# A nanobody against a DUF7674 domain

The target was a DUF7674 domain-containing protein from Bacteroidota, possibly represented here by a single domain. The binding site was mostly helical. One stretch presented H43, F44, E47, F48, D51, Y52, L55 and K58, flanked by E33 and the loop from Q37 to M41. A second ran from V89 to L97 and continued into a loop at G98 and E99.

Target sequence: MENNNWTNLNNNKIKPKEFFSELTIEFPDLKTEIENQDYKMVHFRMEFFSDYNILQIKTKNITELKRCFDFQETRIEKLNSDLINALNVSYCESLLLGECAKEMTEIIKLMPPKLKKIYVEYEEYYNGLRKS

The binder was a nanobody (VHH) of 120 residues, numbered sequentially along the chain, as was the target.

Starting sequence: QVQLQESGGGLVQAGGSLRLSCAASGSLSRFGSFGWYRQAPGKEREQVAGIFRSGVTDYADSVKGRFTISRDNDTVYLQMNSLKPEDTAVYYCAAKPIINRSGRIGVYYWGQGTQVTVSS

Predicted structure:
Amino acid sequence: MENNNWTNLNNNKIKPKEFFSELTIEFPDLKTEIENQDYKMVHFRMEFFSDYNILQIKTKNITELKRCFDFQETRIEKLNSDLINALNVSYCESLLLGECAKEMTEIIKLMPPKLKKIYVEYEEYYNGLRKS
Amino acid sequence: QVQLQESGGGLVQAGGSLRLSCAASGSLSRFGSFGWYRQAPGKEREQVAGIFRSGVTDYADSVKGRFTISRDNDTVYLQMNSLKPEDTAVYYCAAKPIINRSGRIGVYYWGQGTQVTVSS
């Protein structure tokens, strides 16, 4: 009867509407910009969260930056496919290629393990494209 | 000052197609993502499509399967197929700068808009 546990875990996936509702409760500064986007525009909503993370890097607000990373980390196992895709190509890419790209070699050291794994794998994927 | 310019709007019969273009002054490389928005009279502006530097795209439900956003180095496009009267709106291009010196989030540059009218 082990299949029942797997079925229950799969049914607990977080969908974009719930994810961004929780995000704007935890990070109220994002509420206006996120709610101005259609809830199905998952990549653009995630990009606003990336902007908030980048602002914390620029201003050296490490406590708030860790709060941002923890928000992602605690949800990674629960994300649906749309959110996983946005985590890679909106969130991780924005950090990798954005305004604070030079800082990311040190910022990676602050990431919790699941988030760090996703970021490093995306970085390797992206760097592989450039070398090809 | 306006750094984005839309073109390609016009009048089209239902079921027809239009292709919108958005040109930026200088290279598009200074922007991380682009979006197409629309606003019908008396309604709030809504985002209908977006594209990232990586080429990943995102669409509102109302246009998915009918609209395609794309870009080259100089221009962002919106191909609109199977147009319906409810697609009638002013369409705006928006671009998000990679470098944001304002200390705020949600900074976009906007075009002036191009009218799309779909008749029955």

All structures and binding effects described here were computed, and none was measured. Each design was made from, and compared with, the best one so far, called the template. Changes always refer to binder residues.

## G50D+I99L

G50 in CDR2 grazed the target's M41 and F44, while I99 in CDR3 packed against the target's E99. The double change ranked far worse, and no reliable binding pose emerged. Aspartate may have been too bulky and polar beside two hydrophobic residues, but its effect could not be separated from that of the leucine.

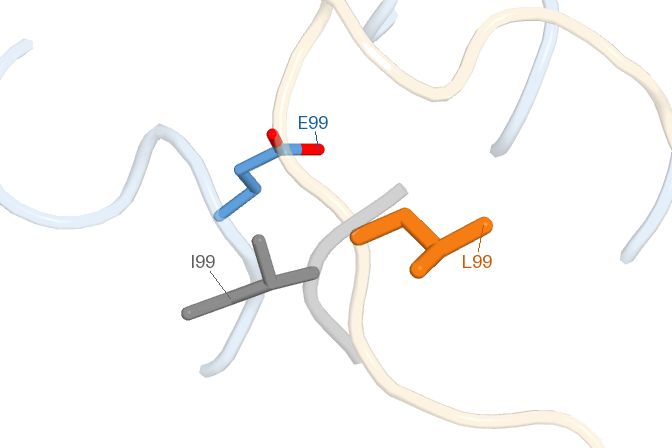
I99L beside the target's E99, laid onto the earlier design's pose, with the old side chain gray, the new one orange and target residues blue. Here and below, any dashes link polar atoms that lie close in one sampled model; the text counts only contacts that most of the models share.

## K96Y

K96 in CDR3 lay against the target's E47 and formed a salt bridge with D51. Tyrosine was predicted to be severely damaging, and the complex could not be modelled with confidence. A neutral ring probably could not replace a flexible, positively charged side chain beside two carboxylates.

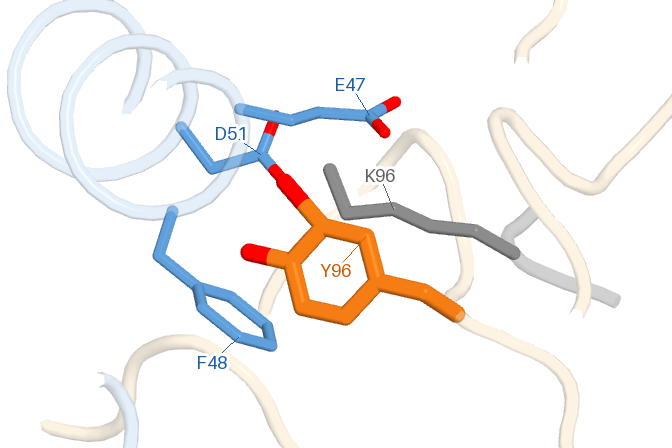
K96Y with the target's E47, F48 and D51.

## N100D

N100 in CDR3 made a hydrogen bond through its backbone to the target's K58. Aspartate gave a much poorer predicted binder, with no dependable pose. Although nearly the same shape as asparagine, it brought a negative charge near the target's E99, which may have been part of the cost.

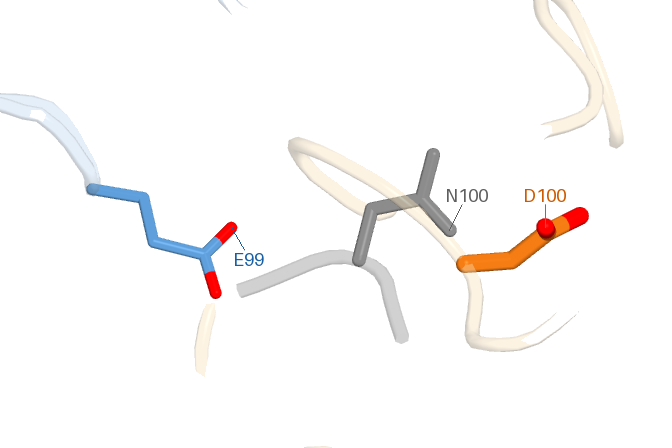
N100D near the target's E99.

## N100H

Histidine was next placed at the same position, whose backbone bonded to the target's K58. This design also ranked far worse and lacked a convincing pose. Charge repulsion could not account for both results, so asparagine may have helped to maintain the shape of the loop.

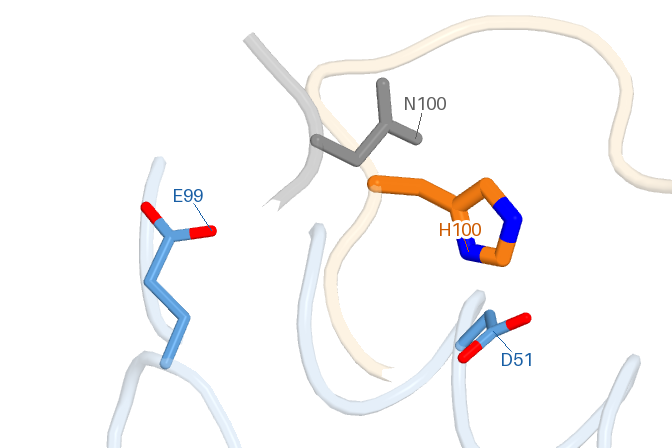
N100H with the target's D51 and E99.

## I105L

I105 in CDR3 rested against two acidic target residues, E33 and D51. Leucine was expected to enhance affinity, and this design became the template.

L105 packed against the target's F48, D51, Y52 and L55. Moving the branch one carbon outward apparently let the side chain reach a hydrophobic patch that suited it better. Elsewhere, the binder's A60 and D61 gained contacts with the target's D38, while its S54 lost a backbone hydrogen bond to E93 and its Y108 stopped packing on F48.

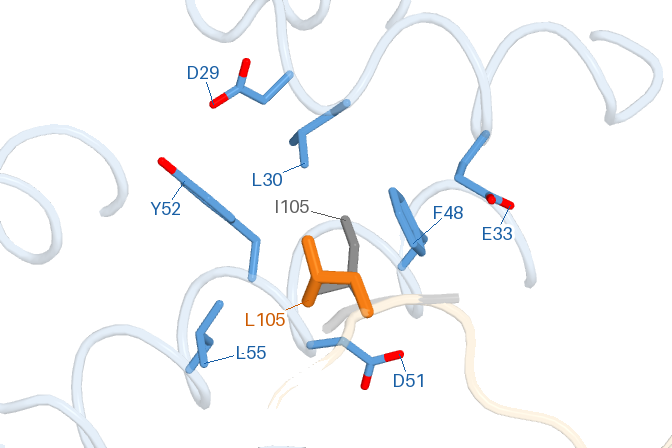
I105L among the target's L30, E33, F48, D51, Y52 and L55.

## V56F+I99F

V56 in CDR2 touched the target's H43 and V89, and I99 lay against the target's E99. With phenylalanine at both positions, the predicted effect was strongly negative. No trustworthy pose was found. Either ring might have crowded a site occupied by a smaller aliphatic residue.

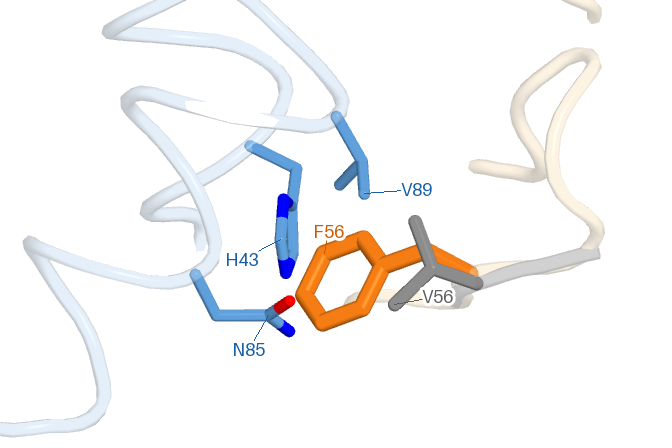
V56F laid onto the earlier design's pose, with the target's H43, N85 and V89.

## F34S+F52N

F34 in CDR1 only brushed the target's F44, whereas F52 in CDR2 packed against H43, F44 and E47. The pair ranked far below the template and yielded no confident complex. Small polar residues may have removed hydrophobic cover from the target's F44 or weakened the nanobody's own packing, with neither change singled out.

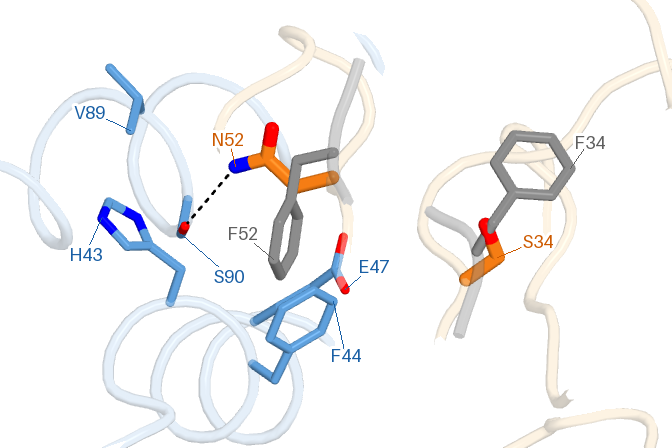
F52N and F34S with the target's H43, F44, E47, V89 and S90.

## F52L

Here the binder's F52, lying on the target's H43, F44 and E47, was changed alone. Leucine gave a better predicted binder and joined L105 in the template.

L52 packed against the target's H43, F44 and S90, although the binder's I99 loosened its contact with E99. An aromatic ring was evidently unnecessary, and a smaller side chain that remained hydrophobic may have fitted more easily between the helices.

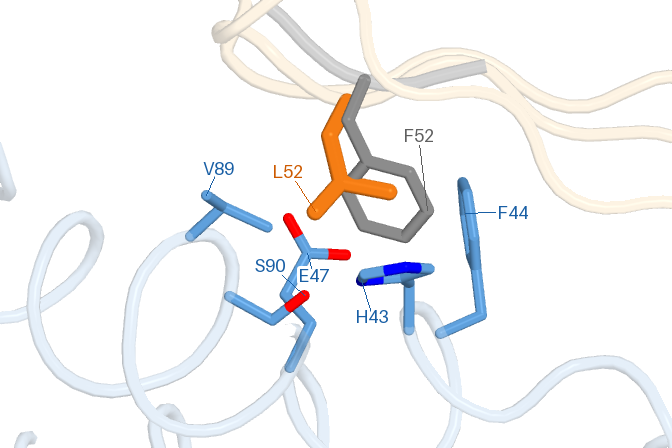
F52L with the target's H43, F44, E47, V89 and S90.

## S33K

S33 in CDR1 touched the target's F44 and hydrogen-bonded to E47. Lysine was expected to reduce affinity sharply, and its pose remained uncertain. Its charge complemented the glutamate, but the space occupied by serine was probably too small for so long a side chain.

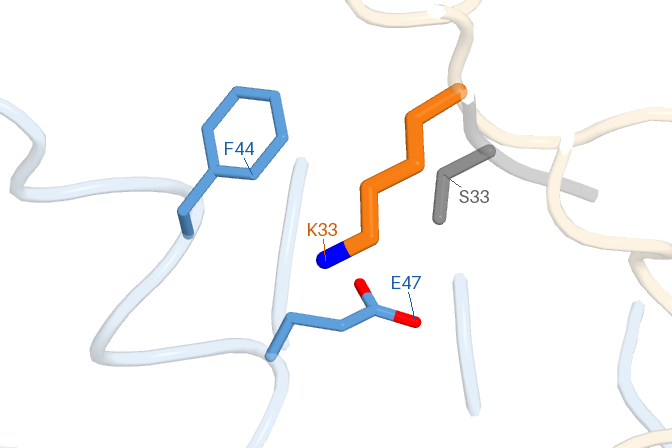
S33K beside the target's F44 and E47.

## S33T+Y108N

S33 contacted the target's F44 and E47, while Y108 in CDR3 just reached the target's E33. Together, the changes were predicted to be highly damaging.

T33 kept the hydrogen bond and packed on both F44 and E47. N108 had no steady partner, and the binder's K96 no longer packed on E47. Threonine's extra methyl group or the missing tyrosine ring could have been responsible, but these modest shifts did not explain so large a loss.

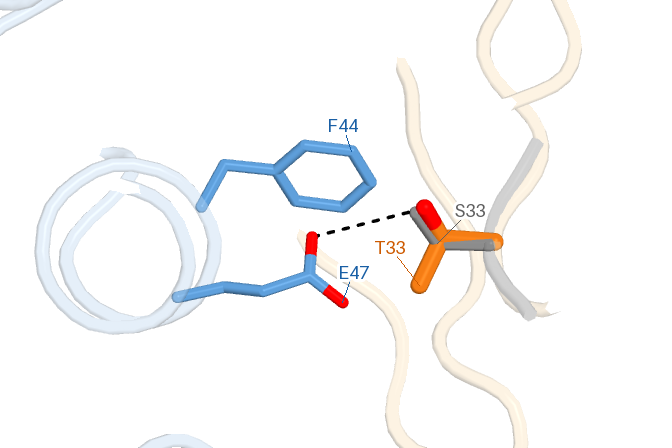
S33T beside the target's F44 and E47.

## N100E

In the current template, the backbone of N100 hydrogen-bonded to both K58 and E99 of the target. Glutamate ranked far worse. E100 lost both bonds and only skimmed E99. As all three replacements fared badly, asparagine seemed to support a particular backbone arrangement, with repulsion a possible added penalty for the two acids.

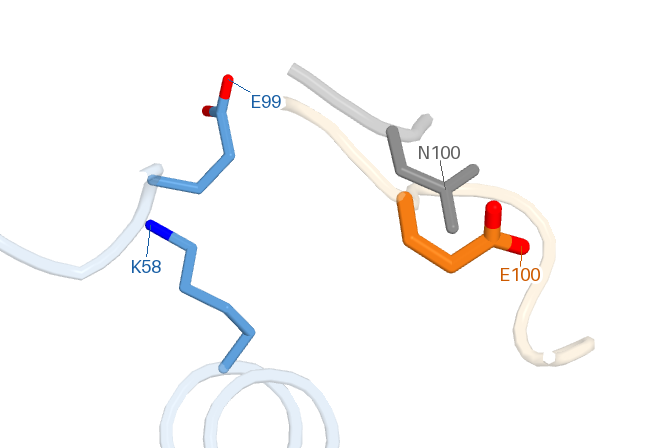
N100E with the target's K58 and E99.

## R53I

R53 in CDR2 donated a hydrogen bond to the backbone of the target's L97. The predicted effect of isoleucine was negative. I53 packed against the target's E93 instead, probably a poor exchange because the shorter, nonpolar side chain offered nothing to either a carbonyl or a carboxylate.

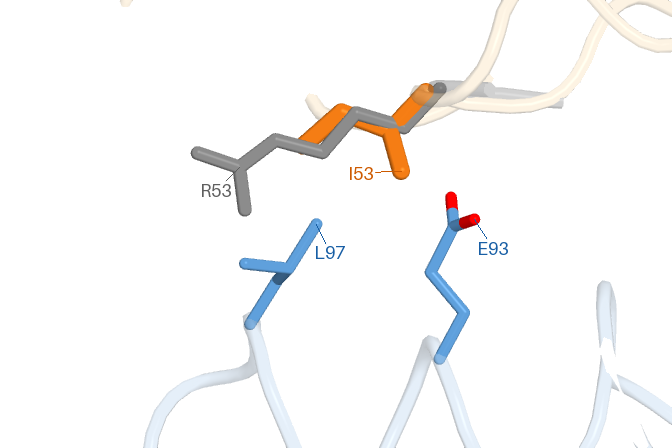
R53I with the target's E93 and L97.

## I99L

I99 by now made only glancing contact with the target's E99. Leucine on its own ranked worse.

L99 packed on E99, but the binder's N100 lost its backbone bond to K58, and its L52 traded contact with S90 for E47. The different branching may have displaced the neighbouring backbone. The loss was smaller than with G50D+I99L, suggesting that G50D had contributed there, although the templates differed.

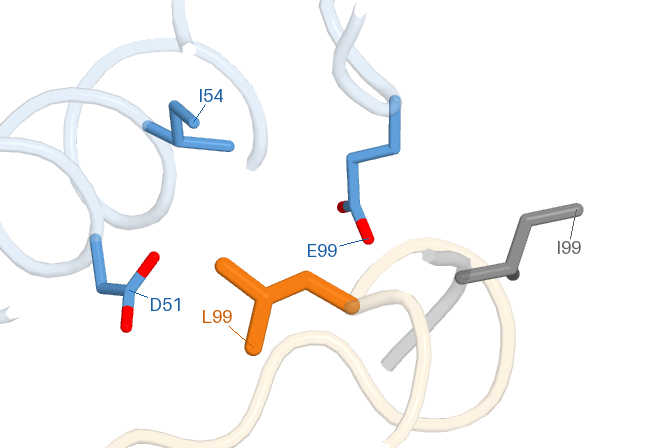
I99L with the target's D51, I54 and E99.

## G106S

G106 in CDR3 lightly touched the target's F48. Serine produced a far poorer predicted binder. S106 made only marginal contact with the target's F48 and D51, which did not explain the result. The loop may have needed glycine's small size or backbone freedom next to L105.

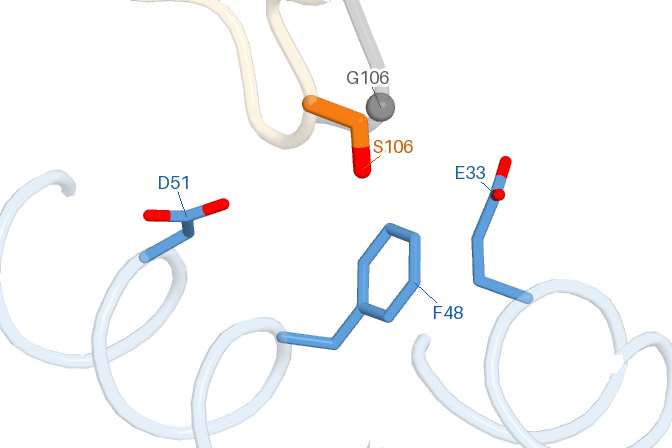
G106S with the target's E33, F48 and D51.

## G32Q+Y108R

G32 in CDR1 had no persistent target contact, and Y108 sat at the very edge of the target's E33. The combination was predicted to be advantageous, and both changes entered the template.

Q32 packed on the target's E47 and hydrogen-bonded to E47 and D51, while R108 formed a salt bridge with E33. The binder's R53 and I99 also gained packing on L97 and E99, respectively. Both new side chains plausibly suited the acidic surface by supplying hydrogen-bond donors, but neither was tested alone.

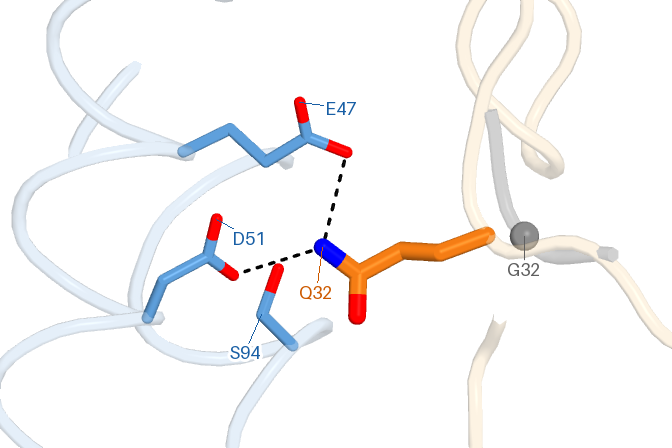
G32Q with the target's E47, D51 and S94.

## S33K on the revised template

S33, now next to Q32, still touched the target's F44 and bonded to E47. Lysine again ranked far worse.

This time a pose was obtained, in which K33 packed on F44 and E47 and made a salt bridge with E47. The binder's V56 gained contact with V89, but its Q32, K96 and L105 lost packing on E47, D51 and L55, respectively. The longer side chain seemed to win its ion pair by disturbing the surrounding fit.

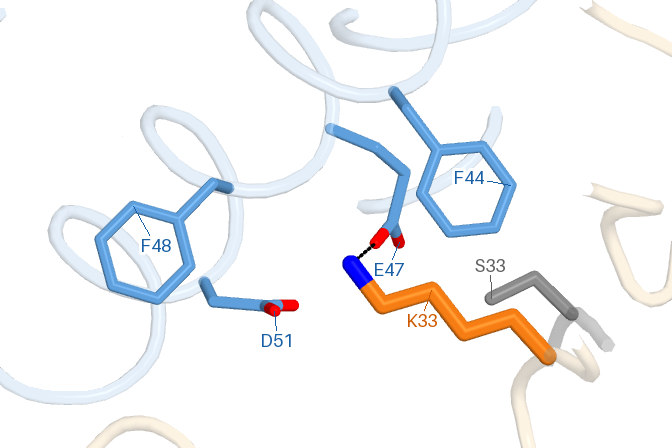
S33K with the target's F44, E47, F48 and D51.

## V56I+I99D

V56 rested on the target's H43, and I99 on the target's E99. This pair was expected to reduce affinity. I56 reached both H43 and V89, but D99 placed a negative charge close to E99, and the binder's L52 lost contact with S90. Repulsion was a plausible cause, although the two changes were not separated.

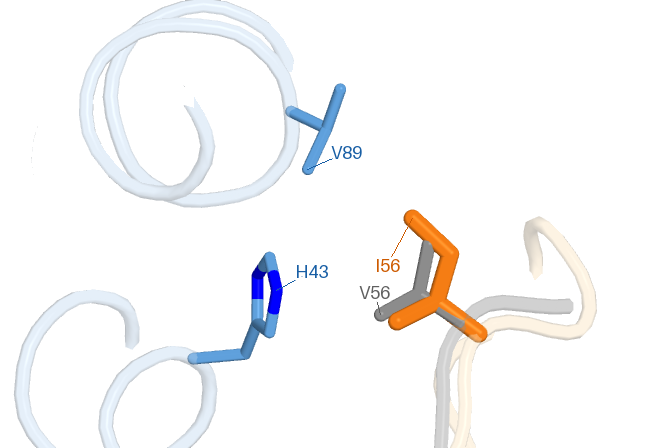
V56I with the target's H43 and V89.

## R53L

R53 now packed against the target's L97. Leucine made the design a poorer predicted binder. L53 held no steady target contact. The binder's Q32 exchanged its hydrogen bond to D51 for one to S94, and its V56 gained contact with V89. As with isoleucine, the likely deficit was arginine's reach, and perhaps its positive charge near an acidic surface.

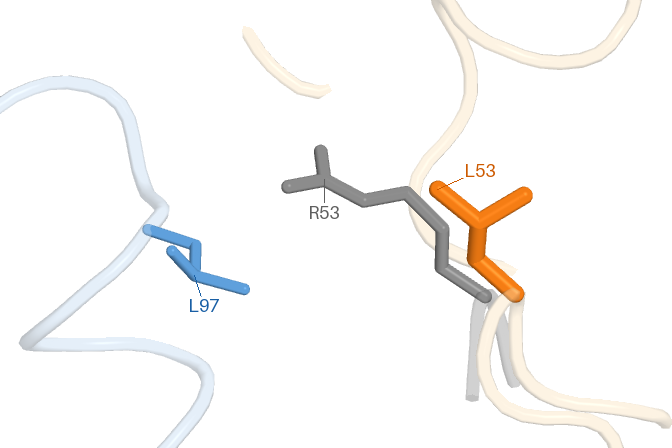
R53L near the target's L97.

## The final design

The best design carried G32Q+F52L+I105L+Y108R. It ranked far better than the starting nanobody, and its interface was predicted with confidence.

Final sequence: QVQLQESGGGLVQAGGSLRLSCAASGSLSRFQSFGWYRQAPGKEREQVAGILRSGVTDYADSVKGRFTISRDNDTVYLQMNSLKPEDTAVYYCAAKPIINRSGRLGVRYWGQGTQVTVSS

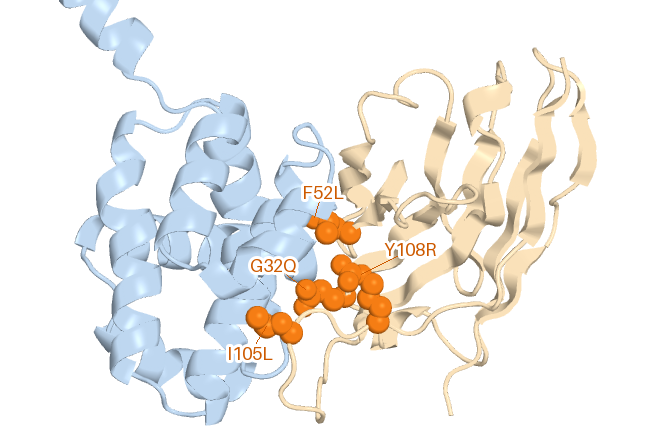
The whole final complex, with the target pale blue, the binder pale orange and the side chains that differ from the start shown as orange spheres.

## What the target wanted from a binder

The predictions favored leucine at two hydrophobic contacts: binder position 52 against the target's H43, F44 and S90, and position 105 against F48, Y52 and L55. The binder's Q47 and D58 covered the target's M41 and F44, with D58 also bonding to the backbone from V42 to F44, while its D61 paired with K40. These last three binder positions were never varied.

Along the acidic face, the predictions favored well-placed donors and positive charges. The binder's K96 bridged the target's E47 and D51, its small S33 bonded to E47, and its Q32 and R108, supported only as a pair, engaged E47, D51 and E33. Arginine was preferred at binder position 53, as were the original I99, N100 and G106 in CDR3.

The predictions disfavored lysine at binder position 33, tyrosine at 96, branched aliphatic residues at 53 and acids near the target's E99. A new contact, even a salt bridge, brought no predicted gain when it came at the expense of neighbouring ones.